Biochemist: The target is a BTB domain-containing protein, with this sequence: MTGMTSPEKASSSKKKGERKCASKEEYRQLSGIMGVMNNLRKQGTLCDVSLVVQGKHFSAHRVVLAAASPFFSLMFTTRMMESMSHEVELRSAEPEIIELLIEFIYTARISVNSSNVQSLLDAANQYQIEPVKKMCVEFLKGQIDPTNCLGITALADCMD

The starting nanobody, numbered sequentially along its chain, is: QVQLQESGGGLVQPGGSLRLSCAASGFTSGISMMSWVRQAPGEGREWVSYIISNGALIYYARSVKGRFTIARDNVKNTLYLLMDSLKSDDTAVYYCARFTADINTLRRTEHWGQGTQVTVSS

Predicted structure:
């Protein structure tokens, strides 16, 4: 087993020698653990925080949120917070957007579309979930209409 | 290198109001938690309220919720605590504090002001 934590993507980058299956096993182990953690989250089992967004509650695990976000890391590792207030009110996003971010944190899956991309980008920036911020920026770049921007140059880009 | 200076404390009657200010100077970029912590004579420190960077999260202790309001002016780099409906139990030294965390290095910093006295007496 190599100590690599990055999953291999569709285009396999095989290294010569003895490392051909180590990142595949690491990915399976880590994603399996996260899958179980996501099931526990949805059951409310072992959860130690409830994020409250416009009155809607989302149970989660502090350690998972803190590992995924400097915002939550700062919030949960400051030891002077009152004990047993495990409810935390978030003010800057809609409940549906926070739910998507929480799902991404546990699963690495999120659906970015034209109806949610701006709200999702704003929330990902606010709560410092960098991979979602990057995905939203890339989605918005893909929506730039070449015809509106550049005319002849945009036609060349569209023609392979 | 971060310096915090509180002001706005004083003597006030029960039911009165005060506004505390905390001016931050020095390097303040990056995400941070700004907070108010109070300490009554002979007591431990008690969290009053905190706010993270852009106001995305705000917390109030149960004893002050509905009476106190925290606000942050990022242009002036100033934290406020608006205190309404003050009670004798609110008498304390109020400290401003700033906390940071770096998820990659796990380093944390904390900086404290000198405190400002609030006295609520009839």
């Amino acid at each position: 087993m190599t100590g690599m934590t990055s999953p291999e993507k569709a285009s396999s980058s095989k290294k010569k020698g003895e490392r051909k299956c180590a990142s595949k096993e690491e990915y399976r182990q880590l994603s399996g653990i996260m899958g179980v953690m996501n099931n526990l989250r949805k059951q409310g089992t072992l959860c130690d925080v409830s994020l409250v967004v416009q009155g809607k509650h989302f149970s989660a695990h502090r350690v998972v949120l803190a590992a995924a976000s400097p915002f939550f890391s700062l919030m949960f590792t400051t030891r002077m917070m009152e004990s047993m207030s495990h409810e935390v009110e978030l003010r800057s996003a809609e409940p549906e957007i926070i739910e998507l971010l929480i799902e991404f944190i546990y699963t690495a899956r999120i659906s970015v579309n034209s109806s949610n991309v701006q709200s999702l980008l704003d929330a990902a920036n606010q709560y410092q979930i960098e991979p979602v911020k990057k995905m939203c920026v890339e989605f918005l770049k893909g929506q730039i209409d070449p015809t509106n921007c550049l005319g002849i140059t945009a036609l060349a880009d569209c023609m392979d | 290198q971060v310096q915090l200076q509180e002001s706005g404390g004083g003597l006030v009657q029960p039911g009165g109001s005060l506004r505390l200010s905390c001016a931050a100077s020095g390097f303040t970029s990056g995400i941070s938690m700004m907070s108010w912590v109070r300490q009554a004579p002979g007591e431990g420190r008690e969290w009053v309220s905190y706010i993270i960077s852009n106001g995305a999260l705000i917390y109030y202790a149960r004893s002050v919720k509905g009476r106190f309001t925290i606000a942050r002016d990022n242009v002036k780099n100033t934290l406020y605590l608006l205190m309404d409906s003050l009670k004798s139990d609110d008498t304390a030294v109020y400290y401003c504090a700033r906390f940071t965390a770096d998820i990659n290095t796990l380093r944390r910093t904390e900086h404290w002001g000198q405190g400002t006295q609030v006295t609520v007496s009839s």

Structural biologist: Every structure and binding outcome here is computed, and none is measured.

Biochemist: Is mutating the binder's arginine 108 to threonine deleterious to binding?

Structural biologist: No, it is predicted to be neutral. Arg108, in CDR3, hydrogen-bonds to the backbone of target Thr77, while the threonine cannot be placed reliably. That bond seems dispensable, but with no gain, arginine stays.

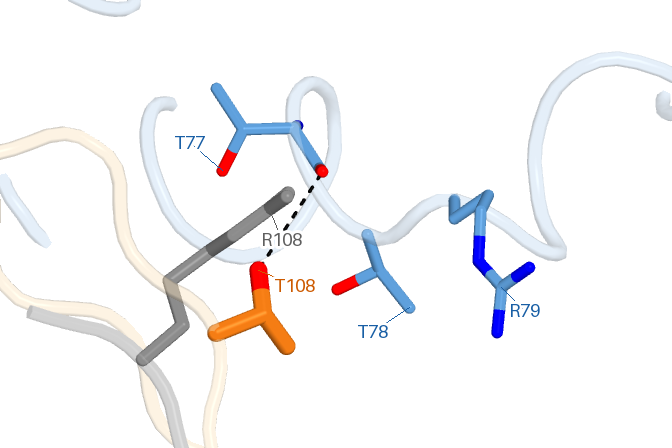
Arginine 108 to threonine, with the old side chain gray, the new one orange, and target Thr77, Thr78 and Arg79 blue. Each close-up shows one of several predicted models, with close polar atoms joined by dashes; a bond that most other predictions lack is treated as absent in the text.

Biochemist: Does the phenylalanine 99 to tyrosine variant bind more tightly than the starting design?

Structural biologist: No, predicted binding is essentially unchanged. Phe99 in CDR3 rests against target Thr78 and Met80. Tyrosine adds a hydroxyl to the ring and only grazes those residues and Leu74, so close packing here may matter little.

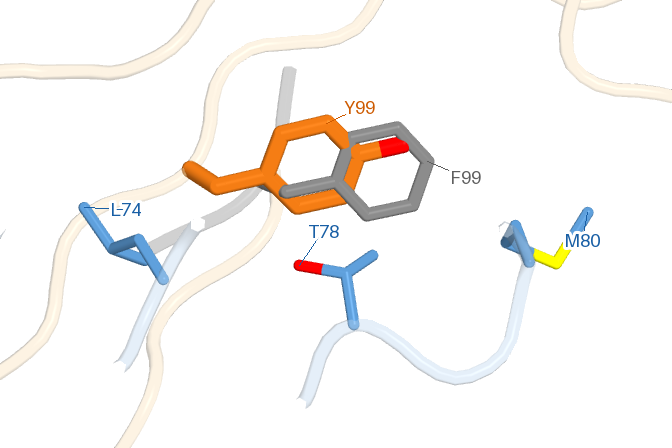
Phenylalanine 99 to tyrosine, with target Leu74, Thr78 and Met80.

Biochemist: What is the verdict on alanine 56 to valine?

Structural biologist: Neutral, by prediction. Either side chain at this CDR2 position meets target Phe71, Gln126 and Tyr127. The bulkier valine finds no new partner and loses alanine's backbone-to-backbone hydrogen bond with target Arg91.

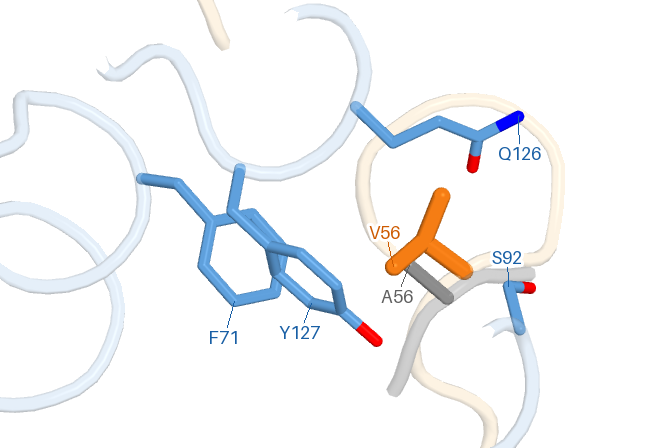
Alanine 56 to valine, with target Phe71, Gln126 and Tyr127.

Biochemist: Does isoleucine 31 to valine harm binding?

Structural biologist: No, it is computed to be neutral. Ile31 in CDR1 lies against target Phe71 and Gln128. Valine, a carbon smaller, keeps both and adds Leu74, while binder Met33 loses its own Leu74 contact. The changes may offset each other, and isoleucine stays.

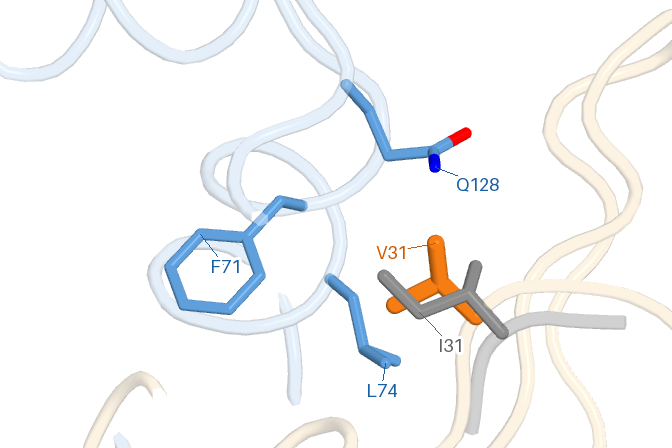
Isoleucine 31 to valine, with target Phe71, Leu74 and Gln128.

Biochemist: Does methionine 33 to valine give tighter binding?

Structural biologist: No, modelled binding is about the same. Met33 in CDR1 touches target Leu74 and Thr78. The short, branched valine keeps Leu74 and trades Thr78 for Met80, apparently an even exchange.

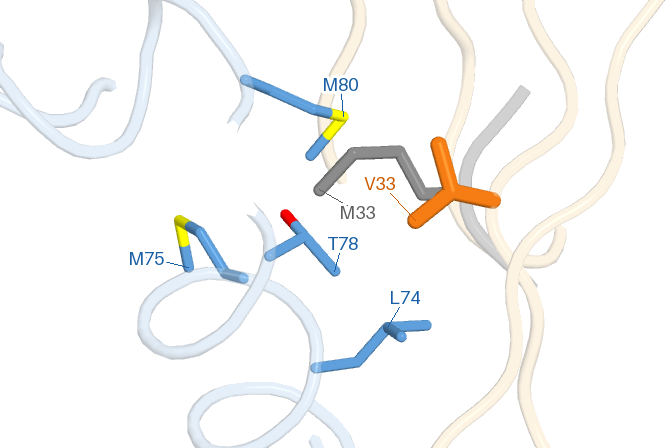
Methionine 33 to valine, with target Leu74, Thr78 and Met80.

Biochemist: And the verdict on methionine 33 to glutamine?

Structural biologist: Neutral in the predictions. Glutamine is similar in length but polar, and it replaces the packing against target Leu74 and Thr78 with a hydrogen bond to Thr78. That bond may make up for the lost nonpolar contact.

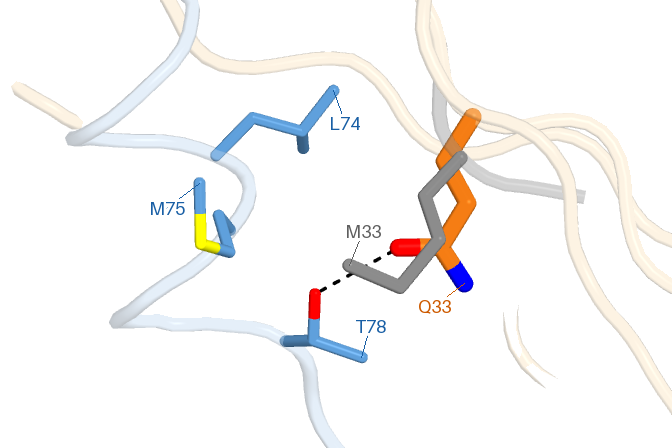
Methionine 33 to glutamine, with target Leu74, Met75 and Thr78.

Biochemist: Is leucine 57 to isoleucine deleterious?

Structural biologist: No, it is expected to be neutral. Leu57 in CDR2 sits on a hydrophobic patch formed by target Phe71, Met75, Val88 and Leu90, and its isomer covers the same residues. Binder framework residue Val37 picks up target Met80, without evident benefit.

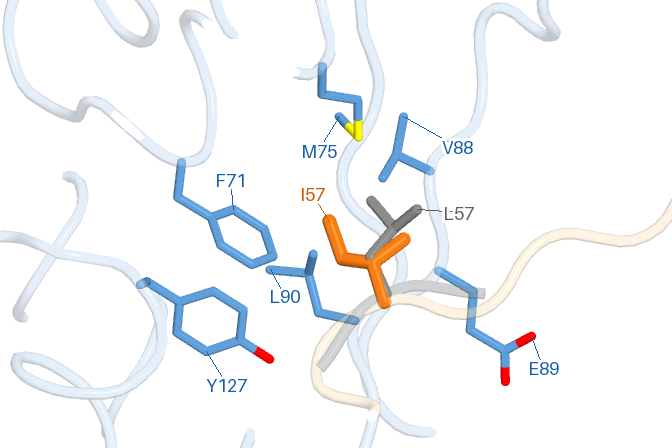
Leucine 57 to isoleucine, with target Phe71, Met75, Val88 and Leu90.

Biochemist: Does the isoleucine 103 to leucine variant bind more tightly?

Structural biologist: No, predicted binding hardly changes. Ile103 in CDR3 leans on target Pro70, and leucine keeps that contact while also reaching Ser69. Either branching pattern seems acceptable, so the starting sequence is still the best design so far.

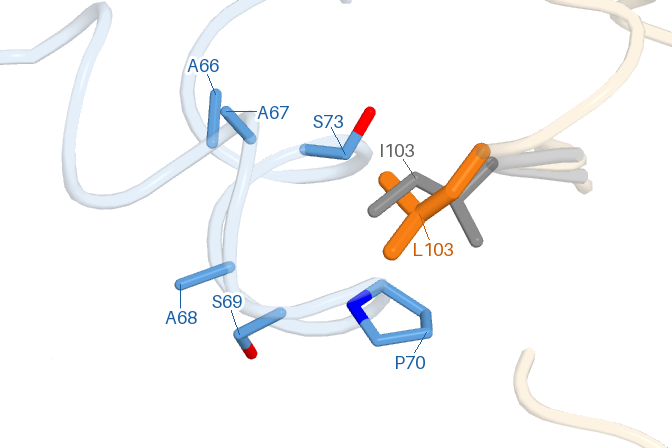
Isoleucine 103 to leucine, with target Ser69 and Pro70.

Biochemist: What is the verdict on leucine 57 to phenylalanine?

Structural biologist: Beneficial, as predicted binding improves. The ring keeps target Phe71, Met75 and Val88 but gives up Leu90, and binder Met33 loses target Leu74. The contacts alone don't explain the gain, though a broad aromatic face may fit this hydrophobic patch better than leucine or isoleucine does. Phe57 is carried forward.

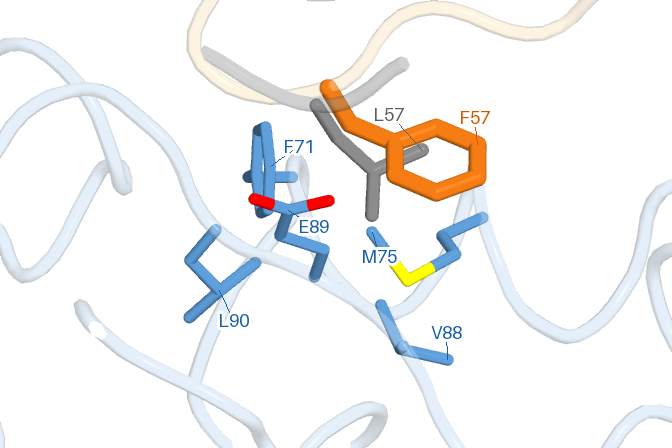
Leucine 57 to phenylalanine, with target Phe71, Met75, Val88 and Leu90.

Biochemist: With Phe57 in place, is isoleucine 31 to valine deleterious?

Structural biologist: No, it is predicted to be advantageous. Valine touches target Phe71 and Gln128 just as isoleucine does, and binder Phe57 loses contact with Phe71, so there is no obvious structural reason. Since the same mutation is neutral alongside Leu57, its value may depend on what else shares Phe71. Val31 joins the best design so far.

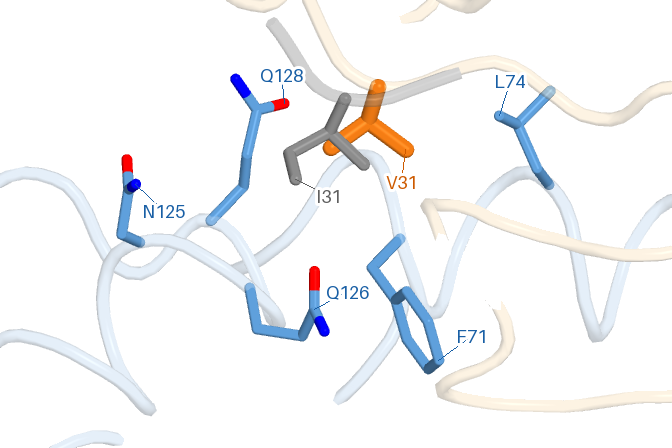
Isoleucine 31 to valine, with target Phe71, Leu74 and Gln128.

Biochemist: Does combining tyrosine 50 to threonine with leucine 106 to arginine give tighter binding than the best design so far?

Structural biologist: Yes, predicted binding is much tighter. In CDR2, Tyr50 has no stable target contact, whereas the smaller threonine meets target Met80. Binder Met33 and Phe57 also reach Met80, and Met33 regains target Leu74, although binder Ala56 loses target Gln126. Removing the large ring may let Met80 settle in.

In CDR3, Leu106 lies against target Pro70 and Ser73. Arginine instead runs along Ser69 and Pro70 and hydrogen-bonds to the backbone of Ala66, Ala67 and Ala68. These alanines end a target helix, where exposed carbonyls generally suit a positively charged donor. Both mutations are carried forward, and neither can take the credit alone.

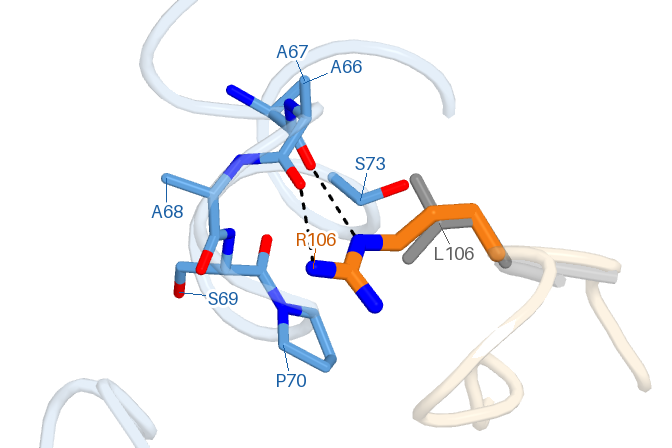
Leucine 106 to arginine, with target Ala66, Ala67, Ala68, Ser69, Pro70 and Ser73.

Biochemist: Is methionine 33 to glutamine, together with phenylalanine 99 to arginine, deleterious?

Structural biologist: Yes, the pair is computed to be deleterious. Gln33 keeps target Leu74 and hydrogen-bonds to Thr78, but loses Met80. Phe99 only brushes target Leu74 in this design, while arginine presses against it and hydrogen-bonds to its backbone and to Thr77. It also brings a positive charge close to target Arg79.

Elsewhere, binder Ile52 gains target Leu74, and binder Tyr59 gains Ser83 and Met84, but binder Trp47 and Arg108 lose contacts with target Thr78, and Phe57 loses Met80. Charge repulsion and poorer packing on that target loop may outweigh the new bonds. Neither mutation is kept.

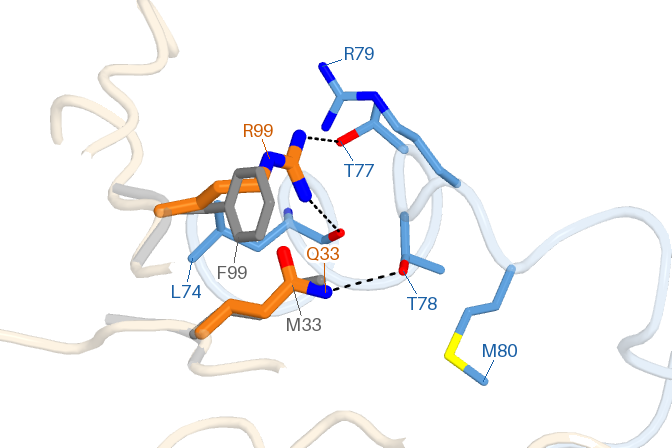
Methionine 33 to glutamine and phenylalanine 99 to arginine, with target Leu74, Thr77, Thr78, Arg79 and Met80.

Biochemist: Does the isoleucine 52 to methionine variant bind more tightly?

Structural biologist: No, modelled binding is weaker. Ile52 in CDR2 spans target Phe71 and Met75, while methionine holds only Phe71. A hydrogen bond to the target's Gln126 backbone passes from binder Ser53 to Asn54. Binder Met33 and Ala101 lose target Met80 and Pro70 respectively, though Tyr59 gains Met84. The stiffer, branched isoleucine probably fits this helix face better, and it stays.

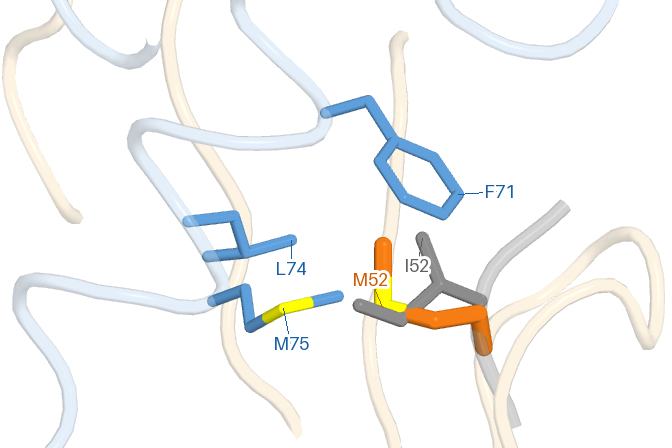
Isoleucine 52 to methionine, with target Phe71, Leu74 and Met75.

Biochemist: What is the verdict on alanine 101 to methionine?

Structural biologist: Neutral, by prediction. Ala101 in CDR3 touches target Pro70 and Leu74, and methionine extends to Ser73 as well. Binder Val31 gains target Leu74 and Tyr59 gains Met84, but binder Arg106 loses its bond to target Ala68 and its contact with Ser69. The extra bulk seems to cost as much as it adds, so alanine stays.

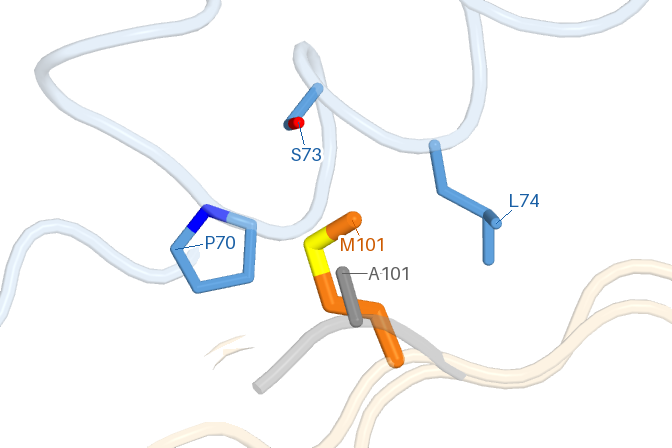
Alanine 101 to methionine, with target Pro70, Ser73 and Leu74.

Biochemist: Is it deleterious to change valine 31 to isoleucine and arginine 106 to leucine?

Structural biologist: Yes, predicted binding weakens. Ile31 keeps valine's contacts with target Phe71 and Gln128, but Leu106 makes no lasting contact, and its side chain cannot replace arginine's bonds to the helix end. Binder Trp47 and Arg108 also lose contacts with target Thr78, while Tyr59 gains Met84. Losing arginine is a plausible cause, but position 31 can matter on its own, so the blame cannot be assigned. Val31 and Arg106 remain.

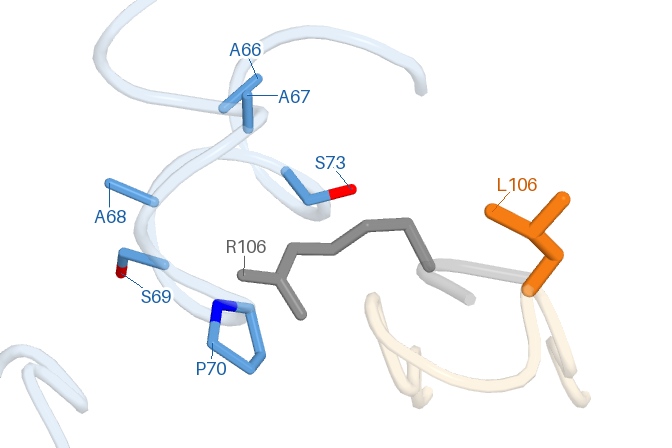
Arginine 106 to leucine, with target Ala66, Ala67, Ala68, Ser69 and Pro70.

Biochemist: Does asparagine 54 to glycine, with phenylalanine 99 to arginine, tighten binding?

Structural biologist: No, binding is expected to be weaker. Asn54 in CDR2 hydrogen-bonds through its backbone to target Gln126, whereas glycine has no settled contact, perhaps because it loosens the loop. Arg99 swaps a glancing touch on target Leu74 for packing against Thr78.

Binder Tyr59 gains target Ser83 and Met84, and binder Arg108 bonds to the backbone of Thr77. Against that, binder Met33, Trp47 and Arg106 lose target Met80, Thr78 and Ala68 respectively. Either mutation could be responsible, and both are dropped.

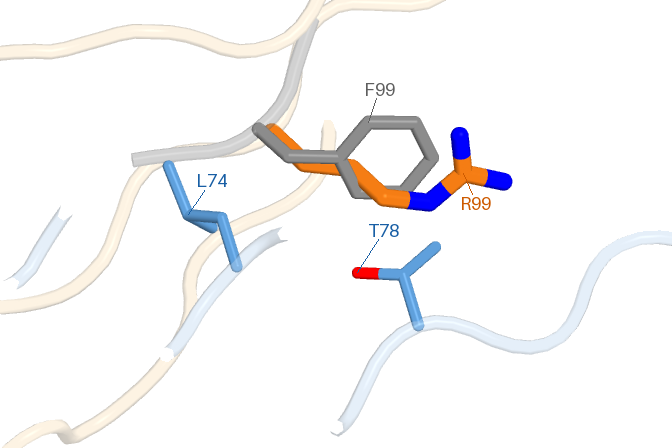
Phenylalanine 99 to arginine, with target Leu74 and Thr78.

Biochemist: What is the verdict on methionine 33 to glutamine alone, in the best design so far?

Structural biologist: Neutral in the predictions. Glutamine keeps methionine's contacts with target Leu74 and Thr78, loses Met80 and adds a hydrogen bond to Thr78, while binder Ser53 gains target Phe71. This suggests that the setback with Gln33 and Arg99 together comes from the arginine or from the combination. Methionine stays.

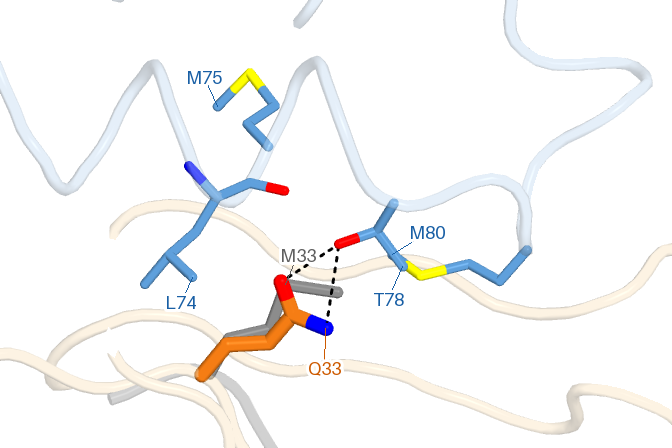
Methionine 33 to glutamine, with target Leu74, Thr78 and Met80.

Biochemist: Which design is best overall?

Structural biologist: The one combining isoleucine 31 to valine, tyrosine 50 to threonine, leucine 57 to phenylalanine and leucine 106 to arginine. It is predicted to bind far better than the start, with moderate confidence in the modelled interface. Its sequence is: QVQLQESGGGLVQPGGSLRLSCAASGFTSGVSMMSWVRQAPGEGREWVSTIISNGAFIYYARSVKGRFTIARDNVKNTLYLLMDSLKSDDTAVYYCARFTADINTRRRTEHWGQGTQVTVSS

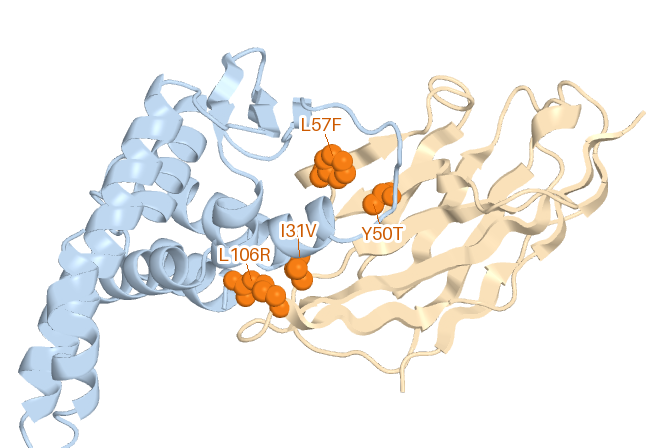
The final complex, with the target pale blue, the binder pale orange and the side chains that differ from the start as orange spheres.

Biochemist: So what does this target want from a binder?

Structural biologist: The predictions favor well-fitted hydrophobic side chains around target Phe71 and Met75: an aromatic ring at binder position 57, isoleucine at 52 and, alongside Phe57, the compact valine at 31. They also favor a small threonine at 50 paired with arginine at 106. The threonine joins binder Met33, Trp47 and Phe57 around target Met80, while the arginine bonds to the target backbone from Ala66 to Ala68. Binder Ser53 and Asn54 add hydrogen bonds to target Gln126, and Ala56 pairs with the backbone of target Arg91.

Binder positions 33, 56, 101, 103 and 108 tolerate the replacements tried, without predicted gain, so an extra contact is not enough by itself. The predictions argue against methionine at 52 and against restoring Ile31 and Leu106 together. They also disfavor arginine at 99, near target Arg79, and glycine at 54, though both are judged only in paired mutations.